Shaping a nanobody against an ACB domain protein

The target is an ACB (acyl-CoA-binding) domain-containing protein from Bacteroidota, possibly just one domain of it.

Target sequence: MDKKVLHKEFEDAFRRVSNSSQEFPPDVLLQFYALYKQATQKNTFSHNEGEHELVSAFKINALLQVKGMTEDEAMEAYVEAAKKYL

Starting nanobody: QVQLVESGGGVVQPGRSLRLSCAASGFGGRVIGMGWYRQAPGKQRELVASIRLSDGRTNYADSVKGRFTISRDNSKNTMYLQMNSLKPEDTAVYYCATTTITPSGINLYWGQGTQVTVSS

Folding the sequences together gives this model.
Amino acid sequence: MDKKVLHKEFEDAFRRVSNSSQEFPPDVLLQFYALYKQATQKNTFSHNEGEHELVSAFKINALLQVKGMTEDEAMEAYVEAAKKYL
Amino acid sequence: QVQLVESGGGVVQPGRSLRLSCAASGFGGRVIGMGWYRQAPGKQRELVASIRLSDGRTNYADSVKGRFTISRDNSKNTMYLQMNSLKPEDTAVYYCATTTITPSGINLYWGQGTQVTVSS
Repeated sequence: MDKKVLHKEFEDAFRRVSNSSQEFPPDVLLQFYALYKQATQKNTFSHNEGEHELVSAFKINALLQVKGMTEDEAMEAYVEAAKKYL
Repeated sequence: QVQLVESGGGVVQPGRSLRLSCAASGFGGRVIGMGWYRQAPGKQRELVASIRLSDGRTNYADSVKGRFTISRDNSKNTMYLQMNSLKPEDTAVYYCATTTITPSGINLYWGQGTQVTVSS
């Protein structure tokens, strides 16, 4: 897939998921969150150091599920998840 | 709008019990975690107890293990903290906290706090 087409599809999928009035289950929301962070180059290892334990535990657990994906792989997975749950 | 309303605080003698309640409403995302923090004068706010909503697993600060119990009533969207065998060092403002998830982030919300004072 052309990278510009993938990027466009990813941005469109994120917008549709974010604007959806559908109530997704928490595990689906955590999946979207983790894929989004992986796809947008937002590493978790340094920018969450000062946040409260209740928040950081959920962030760490979610991001472990996508550990090792490339940015492009995460974009593709996000688009596929959006197709599955929307 | 998001609302967290704590109740149940007060002044009690050492060795007595209190039960704190937190009623939560108006969250725009899914609640995934709830907890109680406390802040004593001159100290930083610390996590006392938490519950993960997906499986009900709890966590406690070492200083309260065996004395405090966090629980949740799914039908009323209410969280409780049962505080037994209270000690003067438990004196603090107790804050209800919730963690929500949206497609864009994980957010933490606080209540206004309820005072617990343990003194002889």

The site is mostly helical. It offers the nonpolar target residues F14, V17, P26, L29, L30, L54, V55 and F58, alongside Y33, Y36, H52 and the charged E23, K37, E53 and K59. Numbering runs sequentially along each chain and follows no antibody scheme. All structures and changes in binding described here come from computation, and none has been checked by experiment.

What does I32L do in the binder's first recognition loop, CDR1, where isoleucine rests against target F58? Predicted binding is about the same, so the starting design stays. Leucine keeps F58 and also reaches target L30, but the added contact brings no clear benefit here.

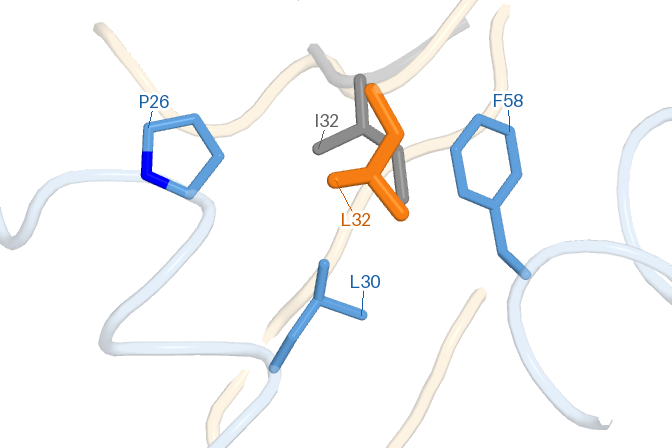
I32L near target P26, L30 and F58, with the old side chain gray, the new one orange and target residues blue. Dashes in these pictures mark polar contacts in a single prediction; the text follows the consensus of the predictions, so the two can differ.

What happens when I101M and I106A are combined in CDR3? Binder I101 lies against target P26, L29, L30 and Y33, and binder I106 against target Y33, V55, F58 and K59. Predicted binding is much weaker, and the pair is dropped. The mutant cannot be placed reliably on the target. Alanine may leave a hydrophobic gap, or the longer methionine may fit poorly.

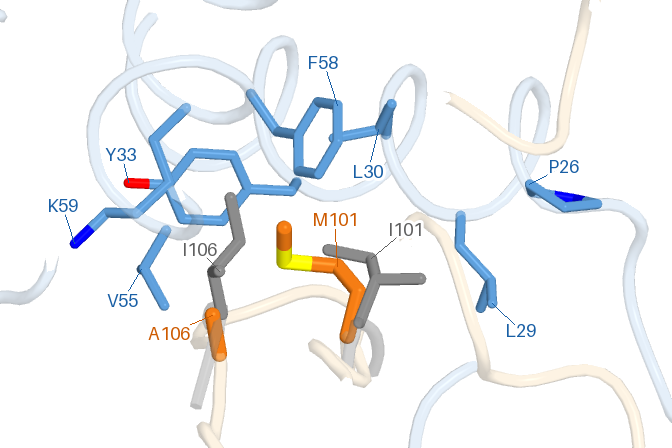
I101M and I106A among target P26, L29, L30, Y33, V55, F58 and K59.

Does G29S matter, at a CDR1 glycine with no consistent target contact? The modelled interaction is essentially unchanged, and glycine stays. Serine forms a hydrogen bond to target E23, but such a bond may gain little if it merely replaces bonds to water.

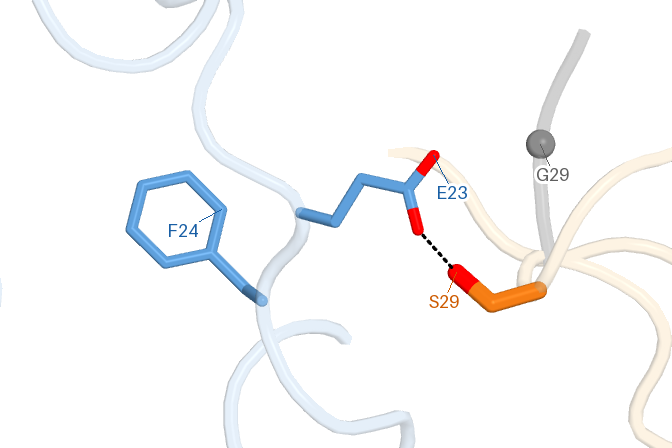
G29S near target E23 and F24, with the old binder overlaid on the new pose.

How does S50Y fare in CDR2, where serine only grazes target L54? It is computed to be highly unfavorable and is set aside. No dependable bound arrangement emerges, so it is only an inference that the aromatic ring is too large for this spot.

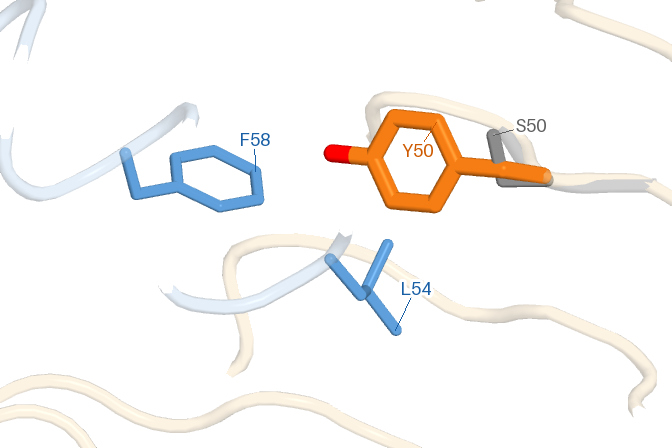
S50Y near target L54 and F58, with the mutant overlaid on the earlier design's pose.

What follows from I101V, which shortens the binder side chain touching target P26, L29, L30 and Y33? Predicted binding is stronger, and this becomes the best design so far. Valine retains only L29 and L30, and binder I106 loses target V55, but binder P103 gains a backbone-to-backbone hydrogen bond with target Y33. A smaller hydrophobic residue may let the loop settle close enough to form that bond.

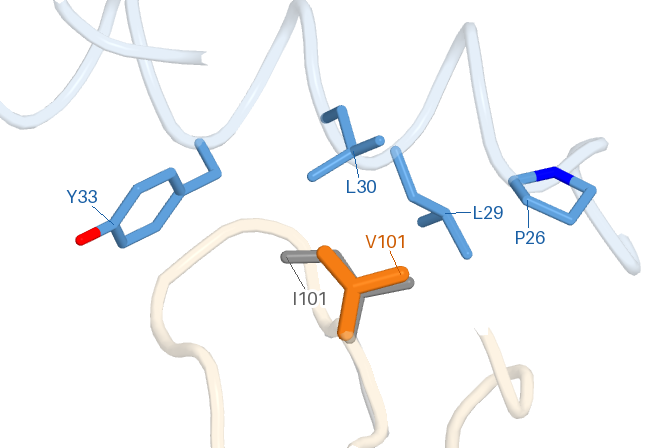
I101V beside target P26, L29, L30 and Y33.

With V101 in place, what is the effect of R30V, where the CDR1 arginine leans on target P26 and L29? The mutant performs about equally in silico and is not kept. Valine touches the same residues, suggesting that this contact uses arginine's hydrocarbon portion more than its charge.

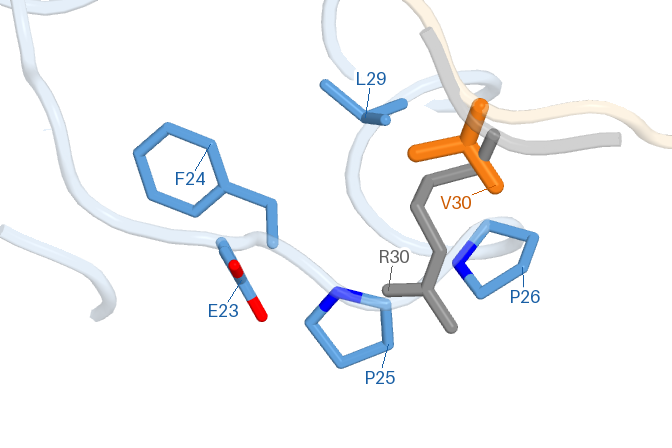
R30V beside target E23, F24, P25, P26 and L29.

What about T99Y together with L108I? In CDR3, T99 contacts target L54 and F58, while L108 contacts target H52, L54 and V55. The pair is predicted to impair binding severely and is discarded. There is no trustworthy model of the new contacts. Tyrosine's bulk or isoleucine's different branching could each disturb the fit.

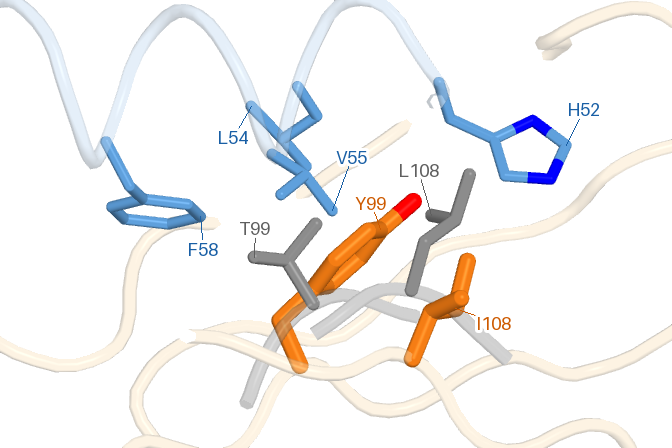
T99Y and L108I near target H52, L54, V55 and F58.

How does the binder respond to P103A with L108D? Its P103 touches target V17 and L29 and bonds through its backbone to target Y33, while its L108 sits against target H52, L54 and V55. The modelled interaction gets far weaker, so neither mutation is kept. The binder's placement is uncertain. Losing proline may loosen the loop, and aspartate would put a charge against a largely nonpolar patch.

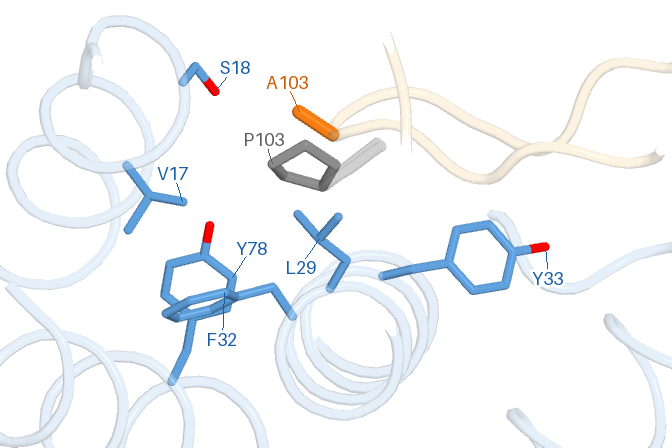
P103A near target V17, L29, F32 and Y33, with the mutant overlaid on the earlier design's pose.

What comes of pairing T99V with V101M? Binder T99 meets target L54 and F58, and binder V101 meets target L29 and L30. This mutant underperforms by a wide margin in silico and is dropped. It yields no reliable complex to inspect. Both mutants carrying M101 fare poorly, which hints at limited room there, but each has a second mutation that could be responsible.

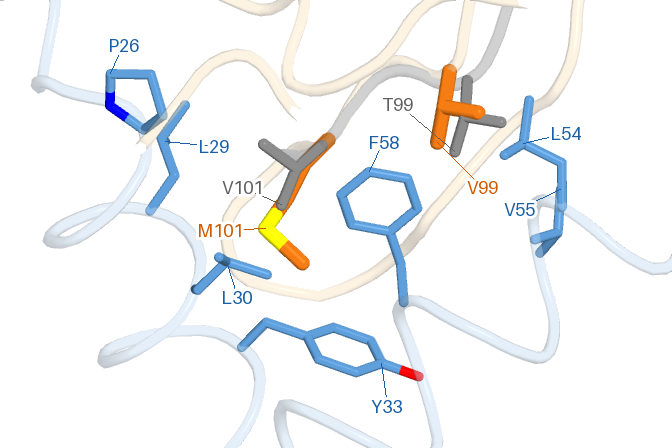
T99V and V101M among target L29, L30, Y33, L54 and F58.

What does P103M do alone, replacing the binder proline that contacts target V17 and L29 and hydrogen-bonds to the backbone of target Y33? Predicted binding is weaker, so proline stays. Methionine keeps V17 and L29 and adds target F24 and F32, yet the backbone bond disappears and binder S104 loses target F14. The loop shape that proline supports probably matters more than extra hydrophobic contact.

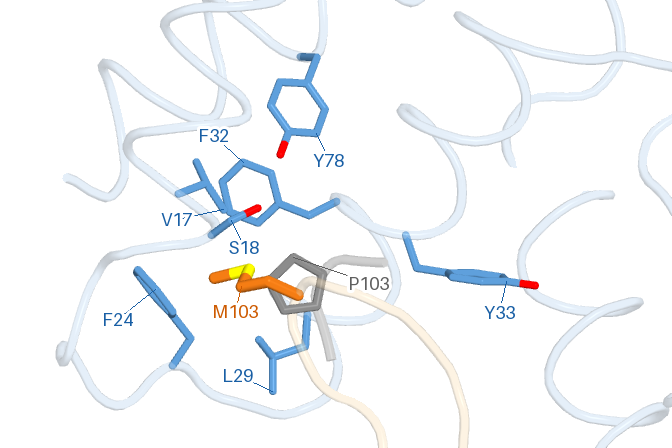
P103M among target V17, F24, L29, F32 and Y33.

What if I32L is combined with G105D? Binder I32 rests on target F58, and G105 in CDR3 just brushes target Y33. The pair is predicted to improve binding, and both mutations join V101 in the best design so far. Leucine again adds target L30, while aspartate lightly touches target Y33 and K59. Attraction to that lysine is plausible, especially as I32L made little difference earlier, but G105D is not tested alone.

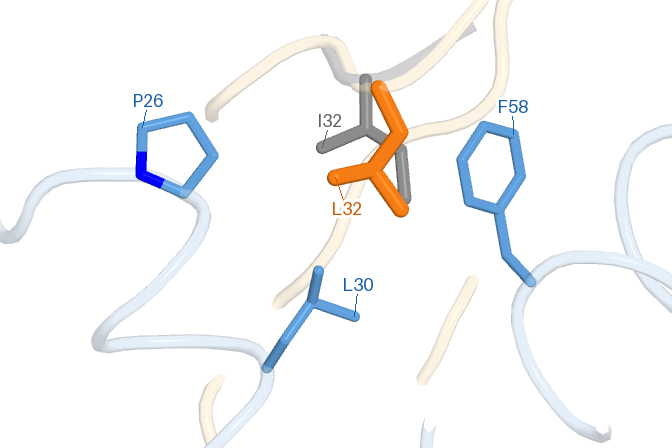
I32L beside target P26, L30 and F58.

How does T99Y behave by itself, with the binder threonine now touching target V55 and F58? It is computed to be strongly unfavorable, and threonine remains. Tyrosine contacts target L54, V55 and F58, and binder I106 gains target L30, but binder framework residue L47 loses target E53. The ring may shift how the nanobody sits, though these contacts hardly explain so large an effect.

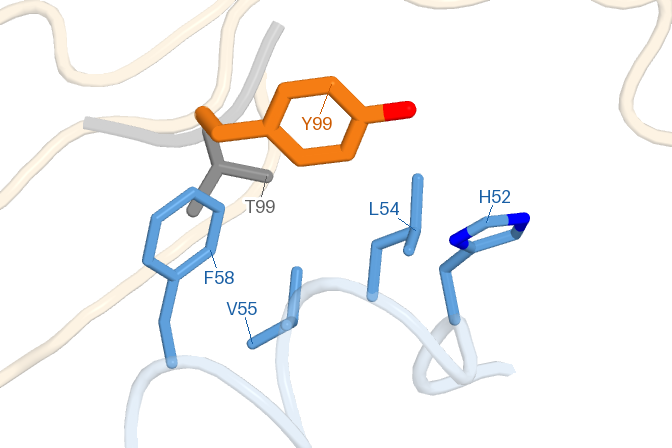
T99Y beside target H52, L54, V55 and F58.

What is the result of G33F with S50M? Binder G33 in CDR1 skims target F58, and binder S50 skims target L54. Predicted binding is far weaker, and both are left behind. Phenylalanine presses against L54 and F58, while methionine still scarcely meets L54. Binder Y37 gains a hydrogen bond to target H52, but binder L47 and R52 lose target E53 and F58, respectively. The added bulk may wedge neighboring surfaces apart.

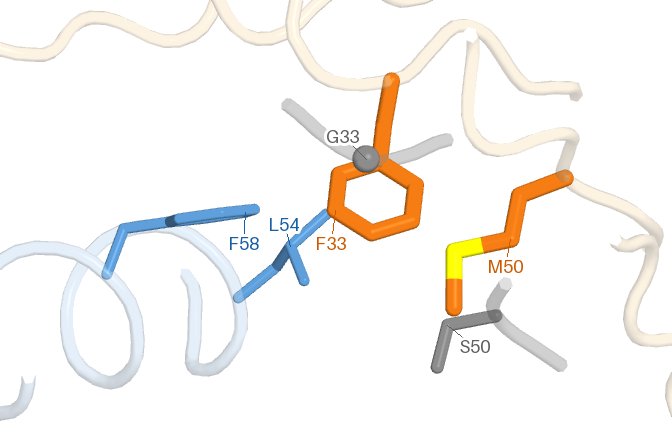
G33F and S50M beside target L54 and F58.

Where do A97V and D105G lead? In CDR3, A97 has marginal contact with target L54, as D105 does with target Y33 and K59. The mutant underperforms the best design so far in silico and is not kept. Valine remains marginal against L54, and glycine no longer reaches K59, although binder S50 and I106 gain contact with target L54 and V55, respectively. This fits a useful charge at position 105, but valine could share the blame.

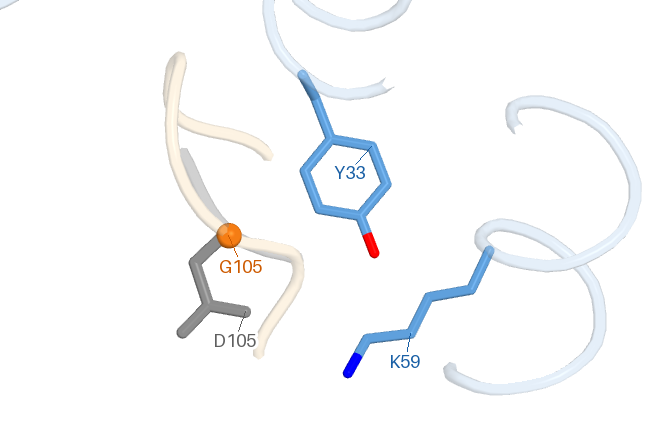
D105G near target Y33 and K59.

What does G33A change, at the binder glycine that only brushes target F58? The modelled interaction gets stronger, and A33 is carried forward. Alanine nestles against target L54 and F58. Phenylalanine reached the same residues, so the likely advantage of a methyl group is that it fills a small gap without crowding its neighbors.

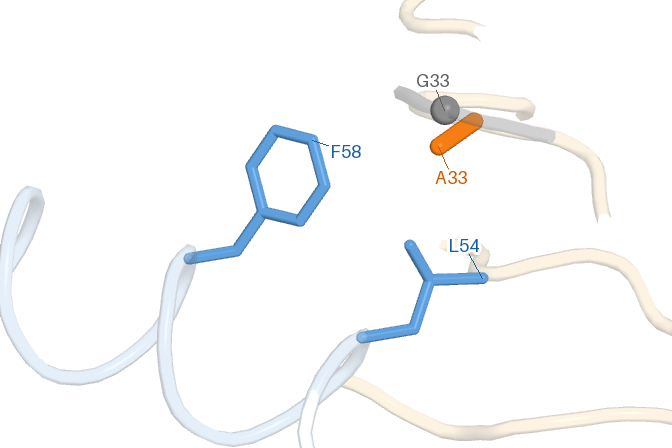
G33A beside target L54 and F58.

How do S104I and D105Y play out together? In the best design so far, binder S104 touches target F14 and Y36 and makes a backbone hydrogen bond to target K37, while binder D105 now forms a salt bridge with target K59. The pair is predicted to impair binding and is rejected. Isoleucine preserves serine's contacts, but tyrosine gives up the salt bridge and only grazes target Y33. Binder A33 loses target L54, although binder L47, V101 and I106 gain target L54, P26 and L30, respectively. The missing charge pair is a likely cause, but the two mutations are not separated.

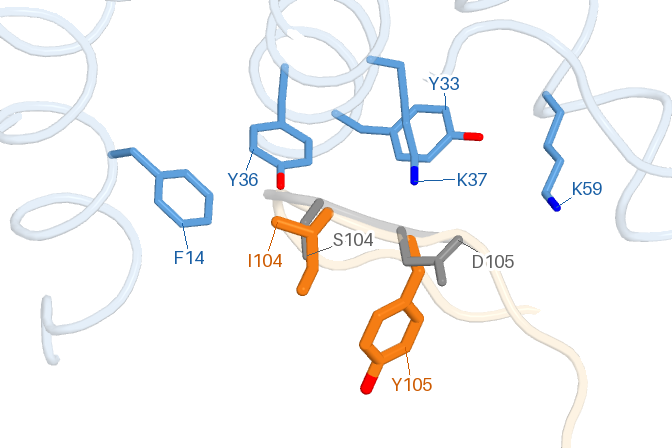
S104I and D105Y among target F14, Y33, Y36, K37 and K59.

The best design overall carries I32L, G33A, I101V and G105D. Its predicted binding is much stronger than that of the starting nanobody, and its interface is modelled with confidence.

Final sequence: QVQLVESGGGVVQPGRSLRLSCAASGFGGRVLAMGWYRQAPGKQRELVASIRLSDGRTNYADSVKGRFTISRDNSKNTMYLQMNSLKPEDTAVYYCATTTVTPSDINLYWGQGTQVTVSS

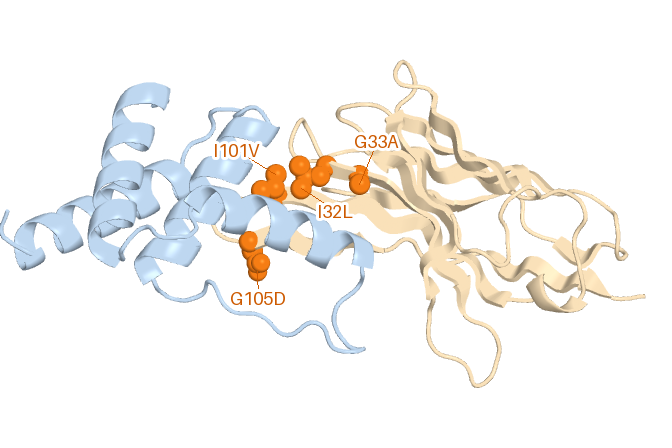
The whole final complex, with the target pale blue, the binder pale orange and side chains that differ from the start as orange spheres.

Against this target, the predictions favor modestly sized side chains fitted closely to the hydrophobic surface. Binder L32, A33, R52, T99 and I106 gather around target F58, with A33 and T99 also covering target L54. Alanine suits binder position 33, threonine suits 99, and valine is preferred to isoleucine at 101, facing target L29 and L30. Binder L108 and framework residues Y37 and W110 meet target H52, while binder L47 meets target E53, though none of these is tested individually.

At the CDR3 tip, the predictions favor proline at 103, with its backbone bond to target Y33, and probably an acidic residue at 105, opposite target K59. Between them, binder S104 reaches target F14, Y36 and K37. They argue against tyrosine at binder positions 50 and 99 and methionine at 103. On the weaker evidence of paired mutations, they also discourage a large ring at 33, methionine at 101, a shortened side chain at 106 and a negative charge at 108. Throughout, added contact tends to be favored only when it leaves the surrounding fit intact.